# Mutating a nanobody against an Asgard zinc beta-ribbon protein

The starting design is a nanobody (VHH) that lays its three CDRs across helices and neighbouring strands of its target, a PF0610-like rubredoxin-like zinc beta-ribbon domain-containing protein from the Asgard group. All structures and effects on binding described here are computed predictions, not measurements.

Target sequence, possibly one domain of the protein: MSDLEEEKTWETRKERLINLLINKGAVIDLRTSLREMEYSNKKTLIHDIKSIAMTLKNKGITLTVYPPRCIACGFIFQQTIQSLKIPSKCPKCREQRIEWPSITIKKRKQK

Starting nanobody: QVQLAETGGGLVQPGGARTLSCAASESSLIIVLSGWYRQAPGKPRELVAEILGYGRATYGDSLKGRFTISRDNAANTVNLQMNNLAPEDTALYYCNADVFFPSGVKSYWGQGTQVTVSS

Computed backbone of the complex, before any changes:
Amino acid sequence: MSDLEEEKTWETRKERLINLLINKGAVIDLRTSLREMEYSNKKTLIHDIKSIAMTLKNKGITLTVYPPRCIACGFIFQQTIQSLKIPSKCPKCREQRIEWPSITIKKRKQK
Amino acid sequence: QVQLAETGGGLVQPGGARTLSCAASESSLIIVLSGWYRQAPGKPRELVAEILGYGRATYGDSLKGRFTISRDNAANTVNLQMNNLAPEDTALYYCNADVFFPSGVKSYWGQGTQVTVSS
């Protein structure tokens, strides 16, 4: 692999996530991100998101979580960025059809 | 290694307009927040305007409506349109950018460009 290809490969997934949040104002769907950014597992994806959230918070930029919900019964898994997780089963109806959480940038307070 | 270059300063008559532009020396930067600050002699530096990468802007008090910040991602520049300028707008105007690196966010400042509103 050439040095240029290694640097492109070495561009971190965290950089791709923050670019979507900051430069595109995107709502980041965690299911899509896991697949398209080739994360090996959910824990690593969640770790990167929390790392980004901490870095941005130091600059007064916070993230909002659109919580997971059960597609079968509508149960909403109340979450903050700090408690972010991807549940596999609904605690109310026990179905395994869970809409994964999404994240986006929260409106910034006036300085 | 990141350098910010301001252009567009100079002398302007009261009621006039000016556009300041700020260009970053590197084209591949992830700029989280960029903006303009100003400092008049003997006064602290104050926020004029700042903008997130996707275009959400915040302005200093009493500057809304007269000043507009915009970002040109293709040109990698941050522009400040200043209208209806008054002598109290005379100051050294600084470009600022907060750049994301895997190691953290780093803040960079330009050298400043002088805007002088004559009476």

Residues are numbered sequentially along each chain, with no antibody numbering scheme. In CDR1, I30 rests against the target's E15 and I18, and V32 against its I22 and L56. CDR3 works the same helical surface: F100 lies on the target's E15, I18 and T55, V105 on its T55 and K59, and D98 forms a salt bridge with that lysine.

CDR2 reaches toward the strands. L52 meets the target's I61, and E50 pairs with its R108. R56 hydrogen-bonds to the backbone of target K106 and leans on K107. Y54 makes a backbone-to-backbone hydrogen bond with target I22 and nestles among I22, K24, G25 and I105.

## G53S + Y59F + S107F

This variant comes out far behind the starting design in the prediction. All three nanobody positions only graze the target beforehand: G53 near its I22 and N23, Y59 near Q110, and S107 near K59. Afterwards the model cannot place the nanobody reliably. A serine may crowd the spot where the glycine approaches the helix, or a phenylalanine may be awkward beside the lysine, but the effects cannot be separated.

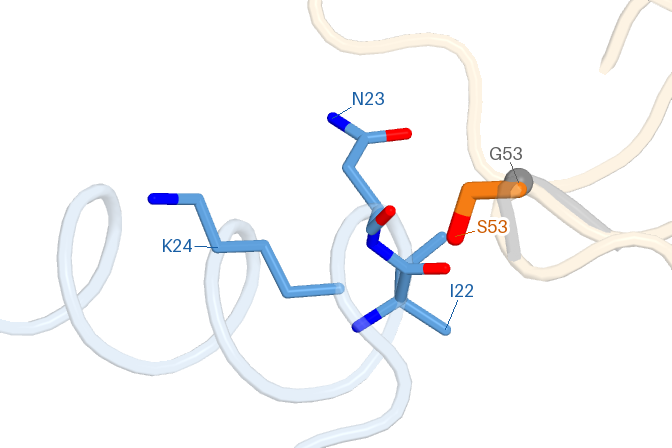
G53S beside target I22, N23 and K24, with the variant laid onto the earlier pose; the old side chain is gray, the new one orange and the target's residues blue. Each close-up shows one of several predicted models, with close polar atoms joined by dashes; only those that persist from model to model count as bonds in the text.

## G53R + T58L + F100K

The result is a predicted loss, and no dependable binding mode emerges. F100K replaces a ring lying against the target's E15, I18 and T55 with a flexible, charged chain, which probably covers that surface less well. G53R puts a long side chain close to target I22 and N23, while T58 has no lasting contact to lose. The blame could be shared.

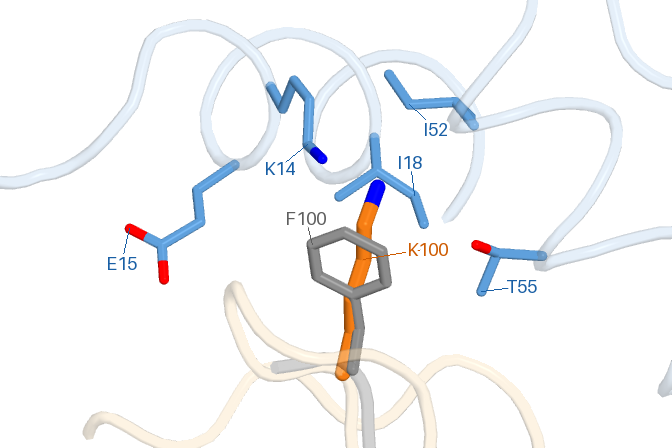
F100K laid onto the earlier pose, with target K14, E15, I18, I52 and T55.

## P102A

The prediction is essentially unchanged, and the starting design remains the running best. The CDR3 proline only brushes the target's E15, and alanine makes no lasting contact. Neither that touch nor the proline's rigidity seems to matter much here.

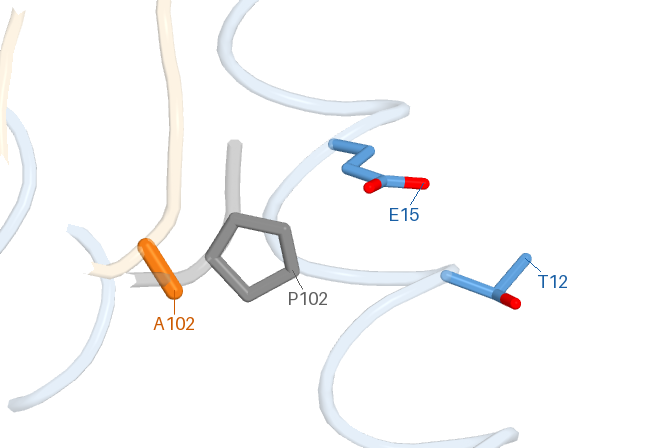
P102A near target T12 and E15.

## V32T

With V32T the nanobody is expected to be a much weaker binder. The valine sits against the target's I22 and L56, and the threonine variant has no well-defined pose. The two side chains are nearly the same shape, differing by a hydroxyl in place of a methyl. The likely cost is therefore chemical: a polar group pressed against hydrocarbon gives up water and gets no hydrogen bond in return.

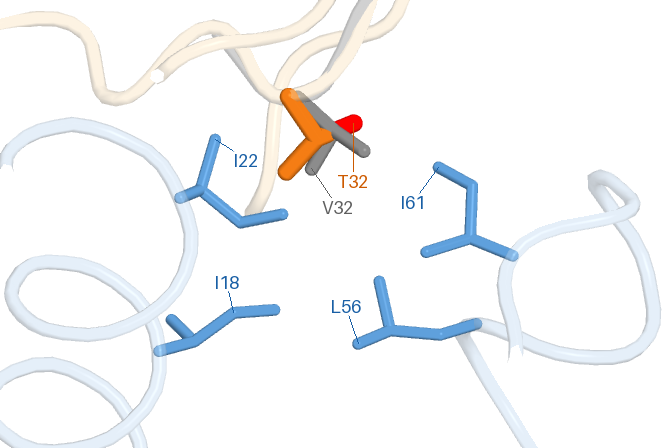
V32T laid onto the earlier pose, facing target I18, I22, L56 and I61.

## I30R

This mutation brings a large predicted loss. The isoleucine fits against target E15 and I18, and with arginine the docking becomes uncertain. A nearby glutamate might seem to invite a positive charge, but the site apparently needs the compact nonpolar surface that isoleucine offers to the helix.

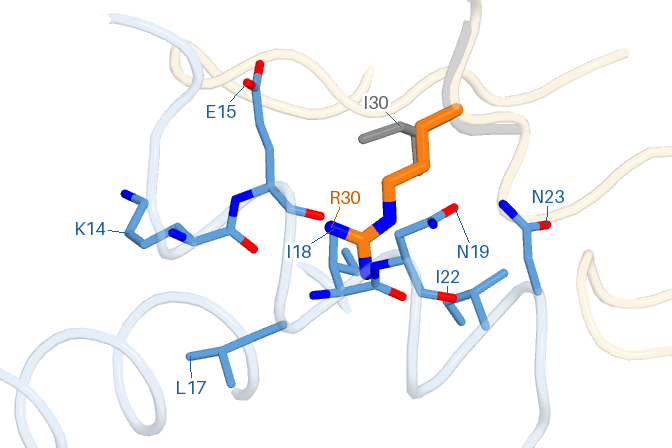
I30R laid onto the earlier pose, with target residues including E15, I18, N19 and I22.

## L33E + G53F + Y54F

The trio falls behind in the prediction, without a trustworthy pose. L33 only skims the target's R108 and G53 its I22 and N23, whereas Y54 is closely engaged. Phenylalanine at 54 keeps the ring and could in principle keep the backbone hydrogen bond to target I22, so the missing hydroxyl need not be the cause. The bulk added at 53 and the charge added at 33 are also candidates.

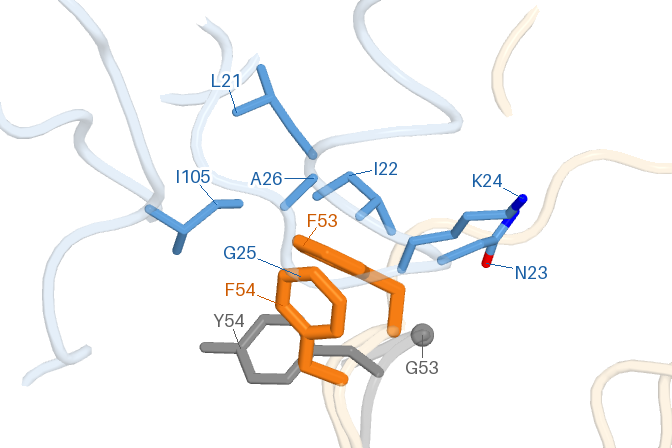
Y54F and G53F laid onto the earlier pose, with target L21 through A26 and I105.

## L52R + R56T

Predicted binding is weaker with this pair, and the model finds no convincing placement. L52R takes a hydrophobic partner away from target I61 and brings positive charge toward a strand already rich in lysine. R56T shortens the side chain that reaches the target's K106 backbone and K107. Either could hurt, and neither is tested alone.

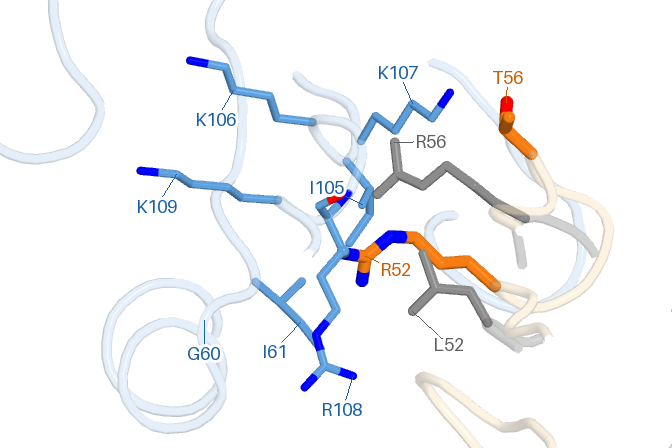
L52R and R56T beside target I61 and the stretch from I105 to K109.

## T58P

T58P comes out ahead in the prediction and becomes the running best. Neither threonine nor proline holds a contact with the target. The pose shifts, and the nanobody's Y54 comes away from target I105, so the contacts do not explain the gain. Proline restricts the backbone and may alter how CDR2 is presented, but that is conjecture.

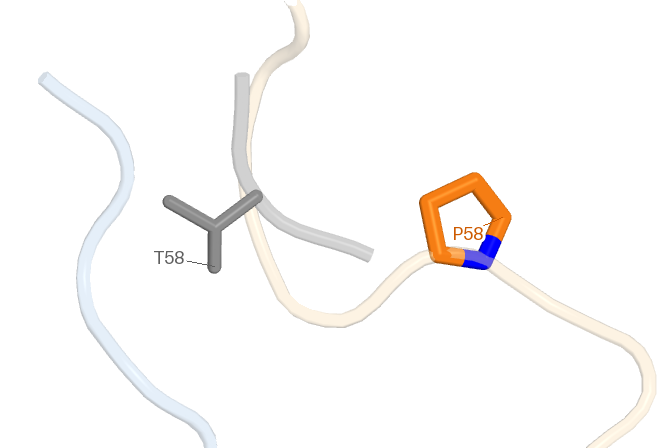
T58P, with the old binder laid onto the new pose and no target residue close enough to be drawn.

## L33G + P102Y

Against the new running best, this is a large predicted loss that leaves the pose unresolved. L33 lightly touches target K59 and R108, and P102 lightly touches E15. Glycine removes the leucine side chain and may loosen CDR1 right next to V32, while tyrosine adds a large ring near the helix. The earlier tolerance of alanine at 102 says little about something so much bigger.

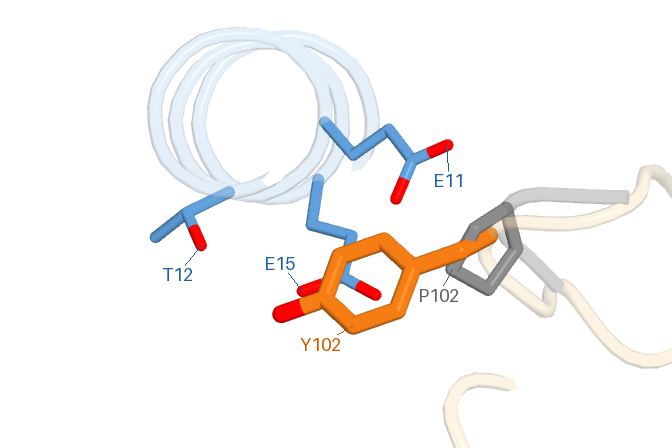
P102Y laid onto the earlier pose, near target E11, T12 and E15.

## G55T + D98L + S107D

Together these give a predicted gain, and all three are carried forward. The chemistry around target K59 is rearranged. Leucine at 98 gives up the aspartate's salt bridge but still lies along the lysine, while the nanobody's position 107 goes from a hydrogen bond to a salt bridge with it. That plausibly suits a lysine, which has a greasy stem and a charged tip.

The new threonine at 55 just reaches target N23, where glycine had no lasting contact. The pose also shifts, bringing the nanobody's L33 and E50 against target K107, with which E50 now forms a salt bridge. No single mutation can be given the credit.

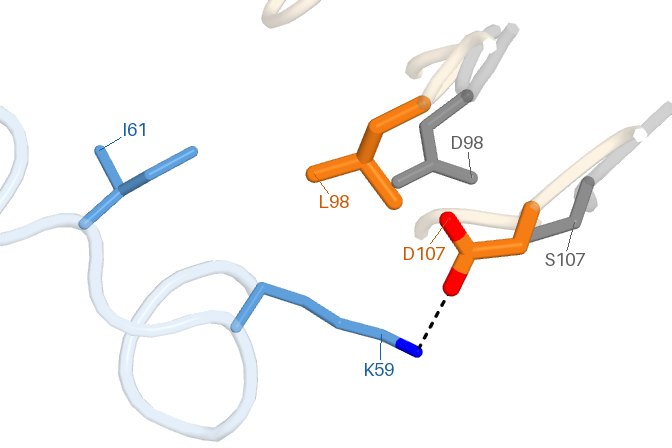
D98L and S107D with target K59 and I61.

## I30V + L98H

This variant lands far behind in the prediction, with no settled docking. In the running best, I30 contacts target E15, I18 and N19, and valine is a carbon shorter. Histidine puts a polar ring where L98 lies along target K59. Both changes plausibly weaken nonpolar contact, in proportions we cannot tell.

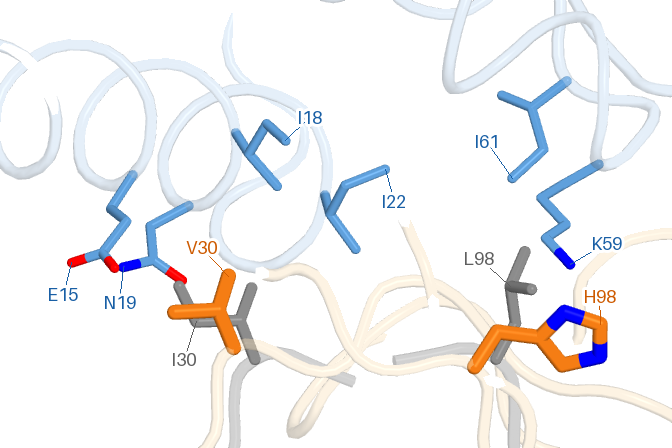
I30V and L98H with target E15, I18, N19, I22, K59 and I61.

## I30A

Alanine at 30 is expected to make a much weaker binder. A lone methyl can hardly cover what isoleucine covers on target E15, I18 and N19, and the pose is again unreliable. Taken with the arginine result, this suggests that the position needs both nonpolar character and enough volume.

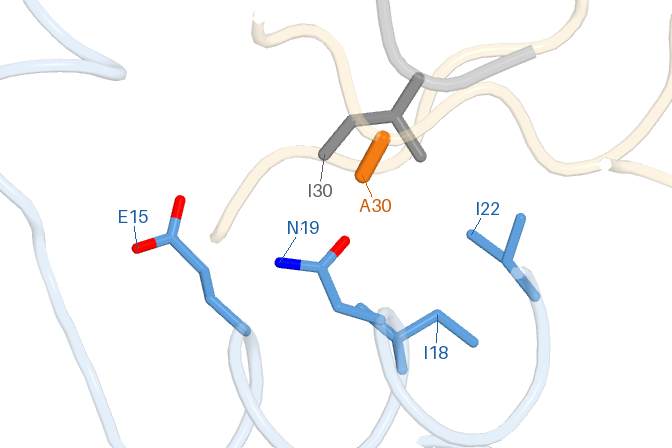
I30A facing target E15, I18, N19 and I22.

## R56Q + P58S

The pair moves ahead in the prediction and takes over as the running best. By this stage the nanobody's R56 has no lasting contact, whereas glutamine hydrogen-bonds to the backbone of target I105. The nanobody's L52 also gains contact with target K107. A neutral amide may suit this positively charged strand better than arginine does.

Position 58 stays off the target as either proline or serine, so proline is evidently not required in this setting. The new hydrogen bond is an attractive explanation, though the two mutations are not separated.

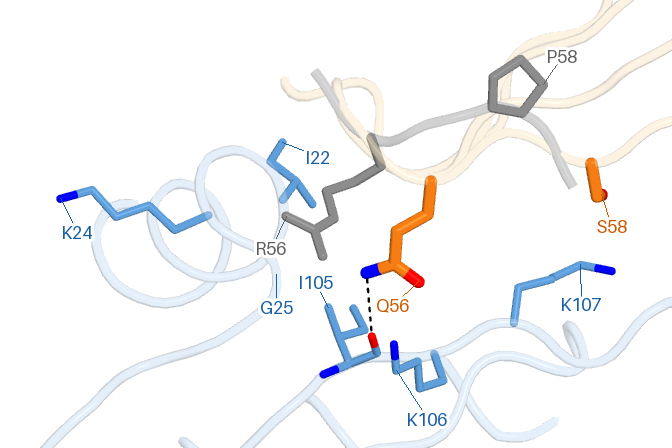
R56Q and P58S with target I22, K24, G25 and I105 to K107.

## E50I + G53D + V105L

A large predicted loss follows, and the model no longer commits to a pose. E50I removes the salt bridge to target K107. G53D puts a carboxylate where glycine skims target I22, and V105L enlarges a side chain already seated against target T55 and K59. Each is a possible cause.

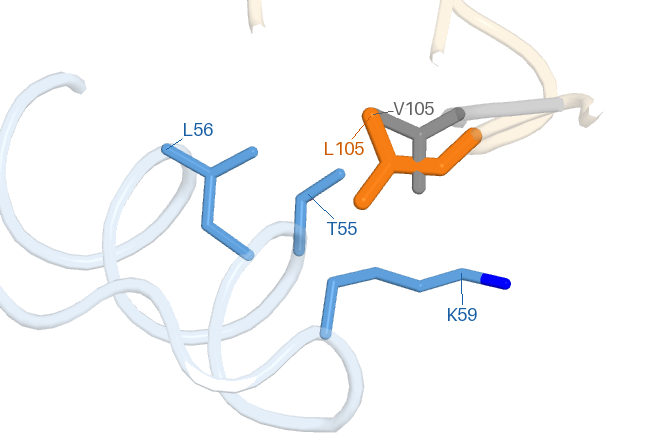
V105L laid onto the earlier pose, with target T55, L56 and K59.

## E50A

On its own, E50A comes out far behind in the prediction. The salt bridge to target K107 disappears, and alanine makes no contact in its place. The effect spreads: the nanobody's L33 leaves target I61 and K107, and I30 leaves N19. New contacts of V32 with target I22 and of F100 with target E15 do not compensate. The glutamate appears to hold this side of the interface in position, so its removal may also account for much of the preceding loss.

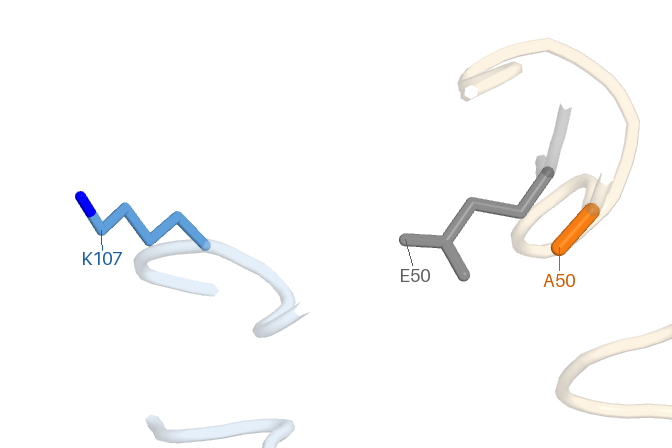
E50A with target K107.

## T55N

Changing the nanobody's T55 to asparagine leaves the prediction about level, and threonine is kept. Both residues merely graze target N23. The nanobody's P102 picks up a contact with target E15, to no evident benefit. This peripheral position seems to accept either small polar side chain.

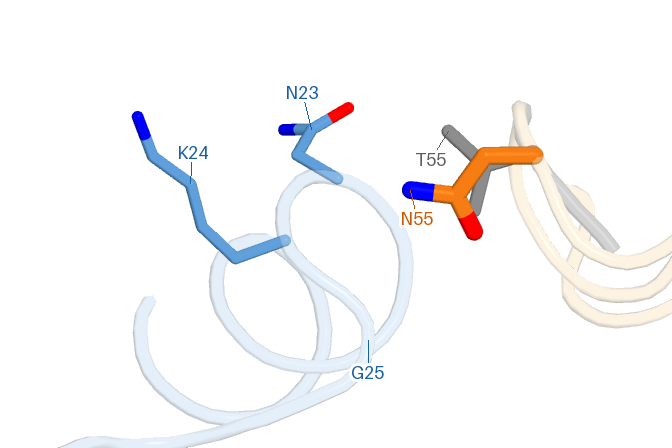
T55N near target N23, K24 and G25.

## Y59W

Y59W yields neither a predicted gain nor a loss, and is not kept. The nanobody's tyrosine has only a glancing contact with target K109, and tryptophan has no lasting one. The larger ring presumably finds nothing to settle against.

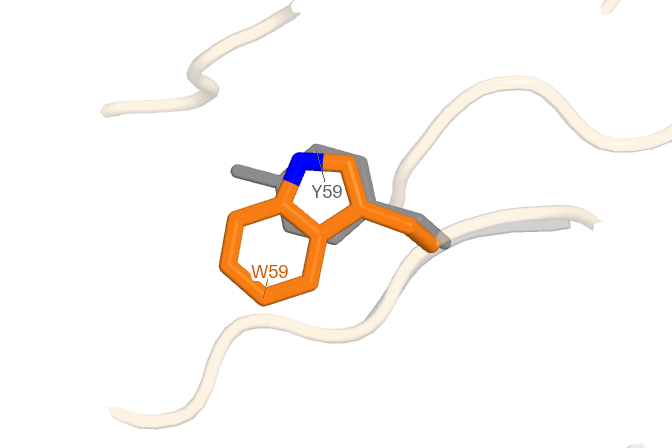
Y59W, with no target residue close enough to be drawn.

## The final design and what the target favors

The best design overall is the one reached with R56Q + P58S. Relative to the start it carries G55T + R56Q + T58S + D98L + S107D. It is expected to be a much stronger binder, and its interface is modelled with confidence.

Final nanobody: QVQLAETGGGLVQPGGARTLSCAASESSLIIVLSGWYRQAPGKPRELVAEILGYTQASYGDSLKGRFTISRDNAANTVNLQMNNLAPEDTALYYCNALVFFPSGVKDYWGQGTQVTVSS

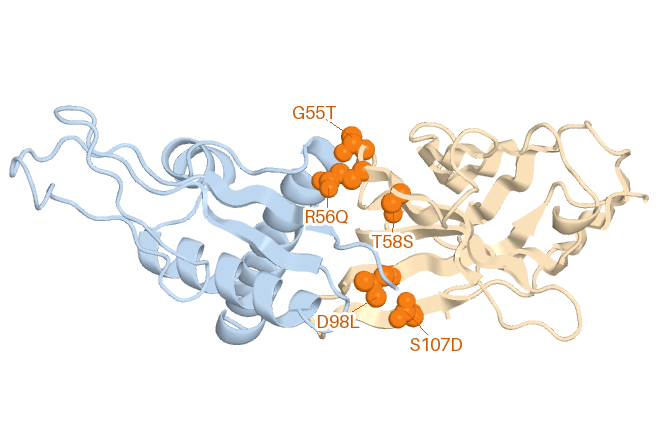
The final complex, with the target pale blue, the binder pale orange and the side chains that differ from the start as orange spheres.

The predictions favor well-fitted hydrophobic side chains against the target's helices. The clearest cases are the nanobody's I30, against target E15, I18 and N19, and its V32, against target L56. Shrinking position 30 to alanine, charging it with arginine or adding a hydroxyl at 32 each brings a large predicted loss. F100, against target K14, I18 and I52, and V105, against target T55 and K59, extend this surface, though neither is tested alone.

At the target's K59 and K107, the favored arrangement is a carboxylate for the tip and a leucine beside the stem. The nanobody's E50 pairs with K107, flanked by L33 and L52, which also cover target I61. Its D107 and L98 do the same for K59. Of the two acids, only E50 is shown to matter by a single mutation.

The best design also satisfies target backbone groups, through the main chain of Y54 at target I22 and the neutral Q56 at target I105. Glycine is the cautious choice at nanobody position 53, since every variant replacing it falls behind in the prediction, although always alongside other mutations. At the rim, the nanobody's T55N, Y59W and P102A make little difference. What to avoid, on these predictions, is polarity or lost volume in the CDR1 hydrophobic contacts, and removal of the acid at position 50.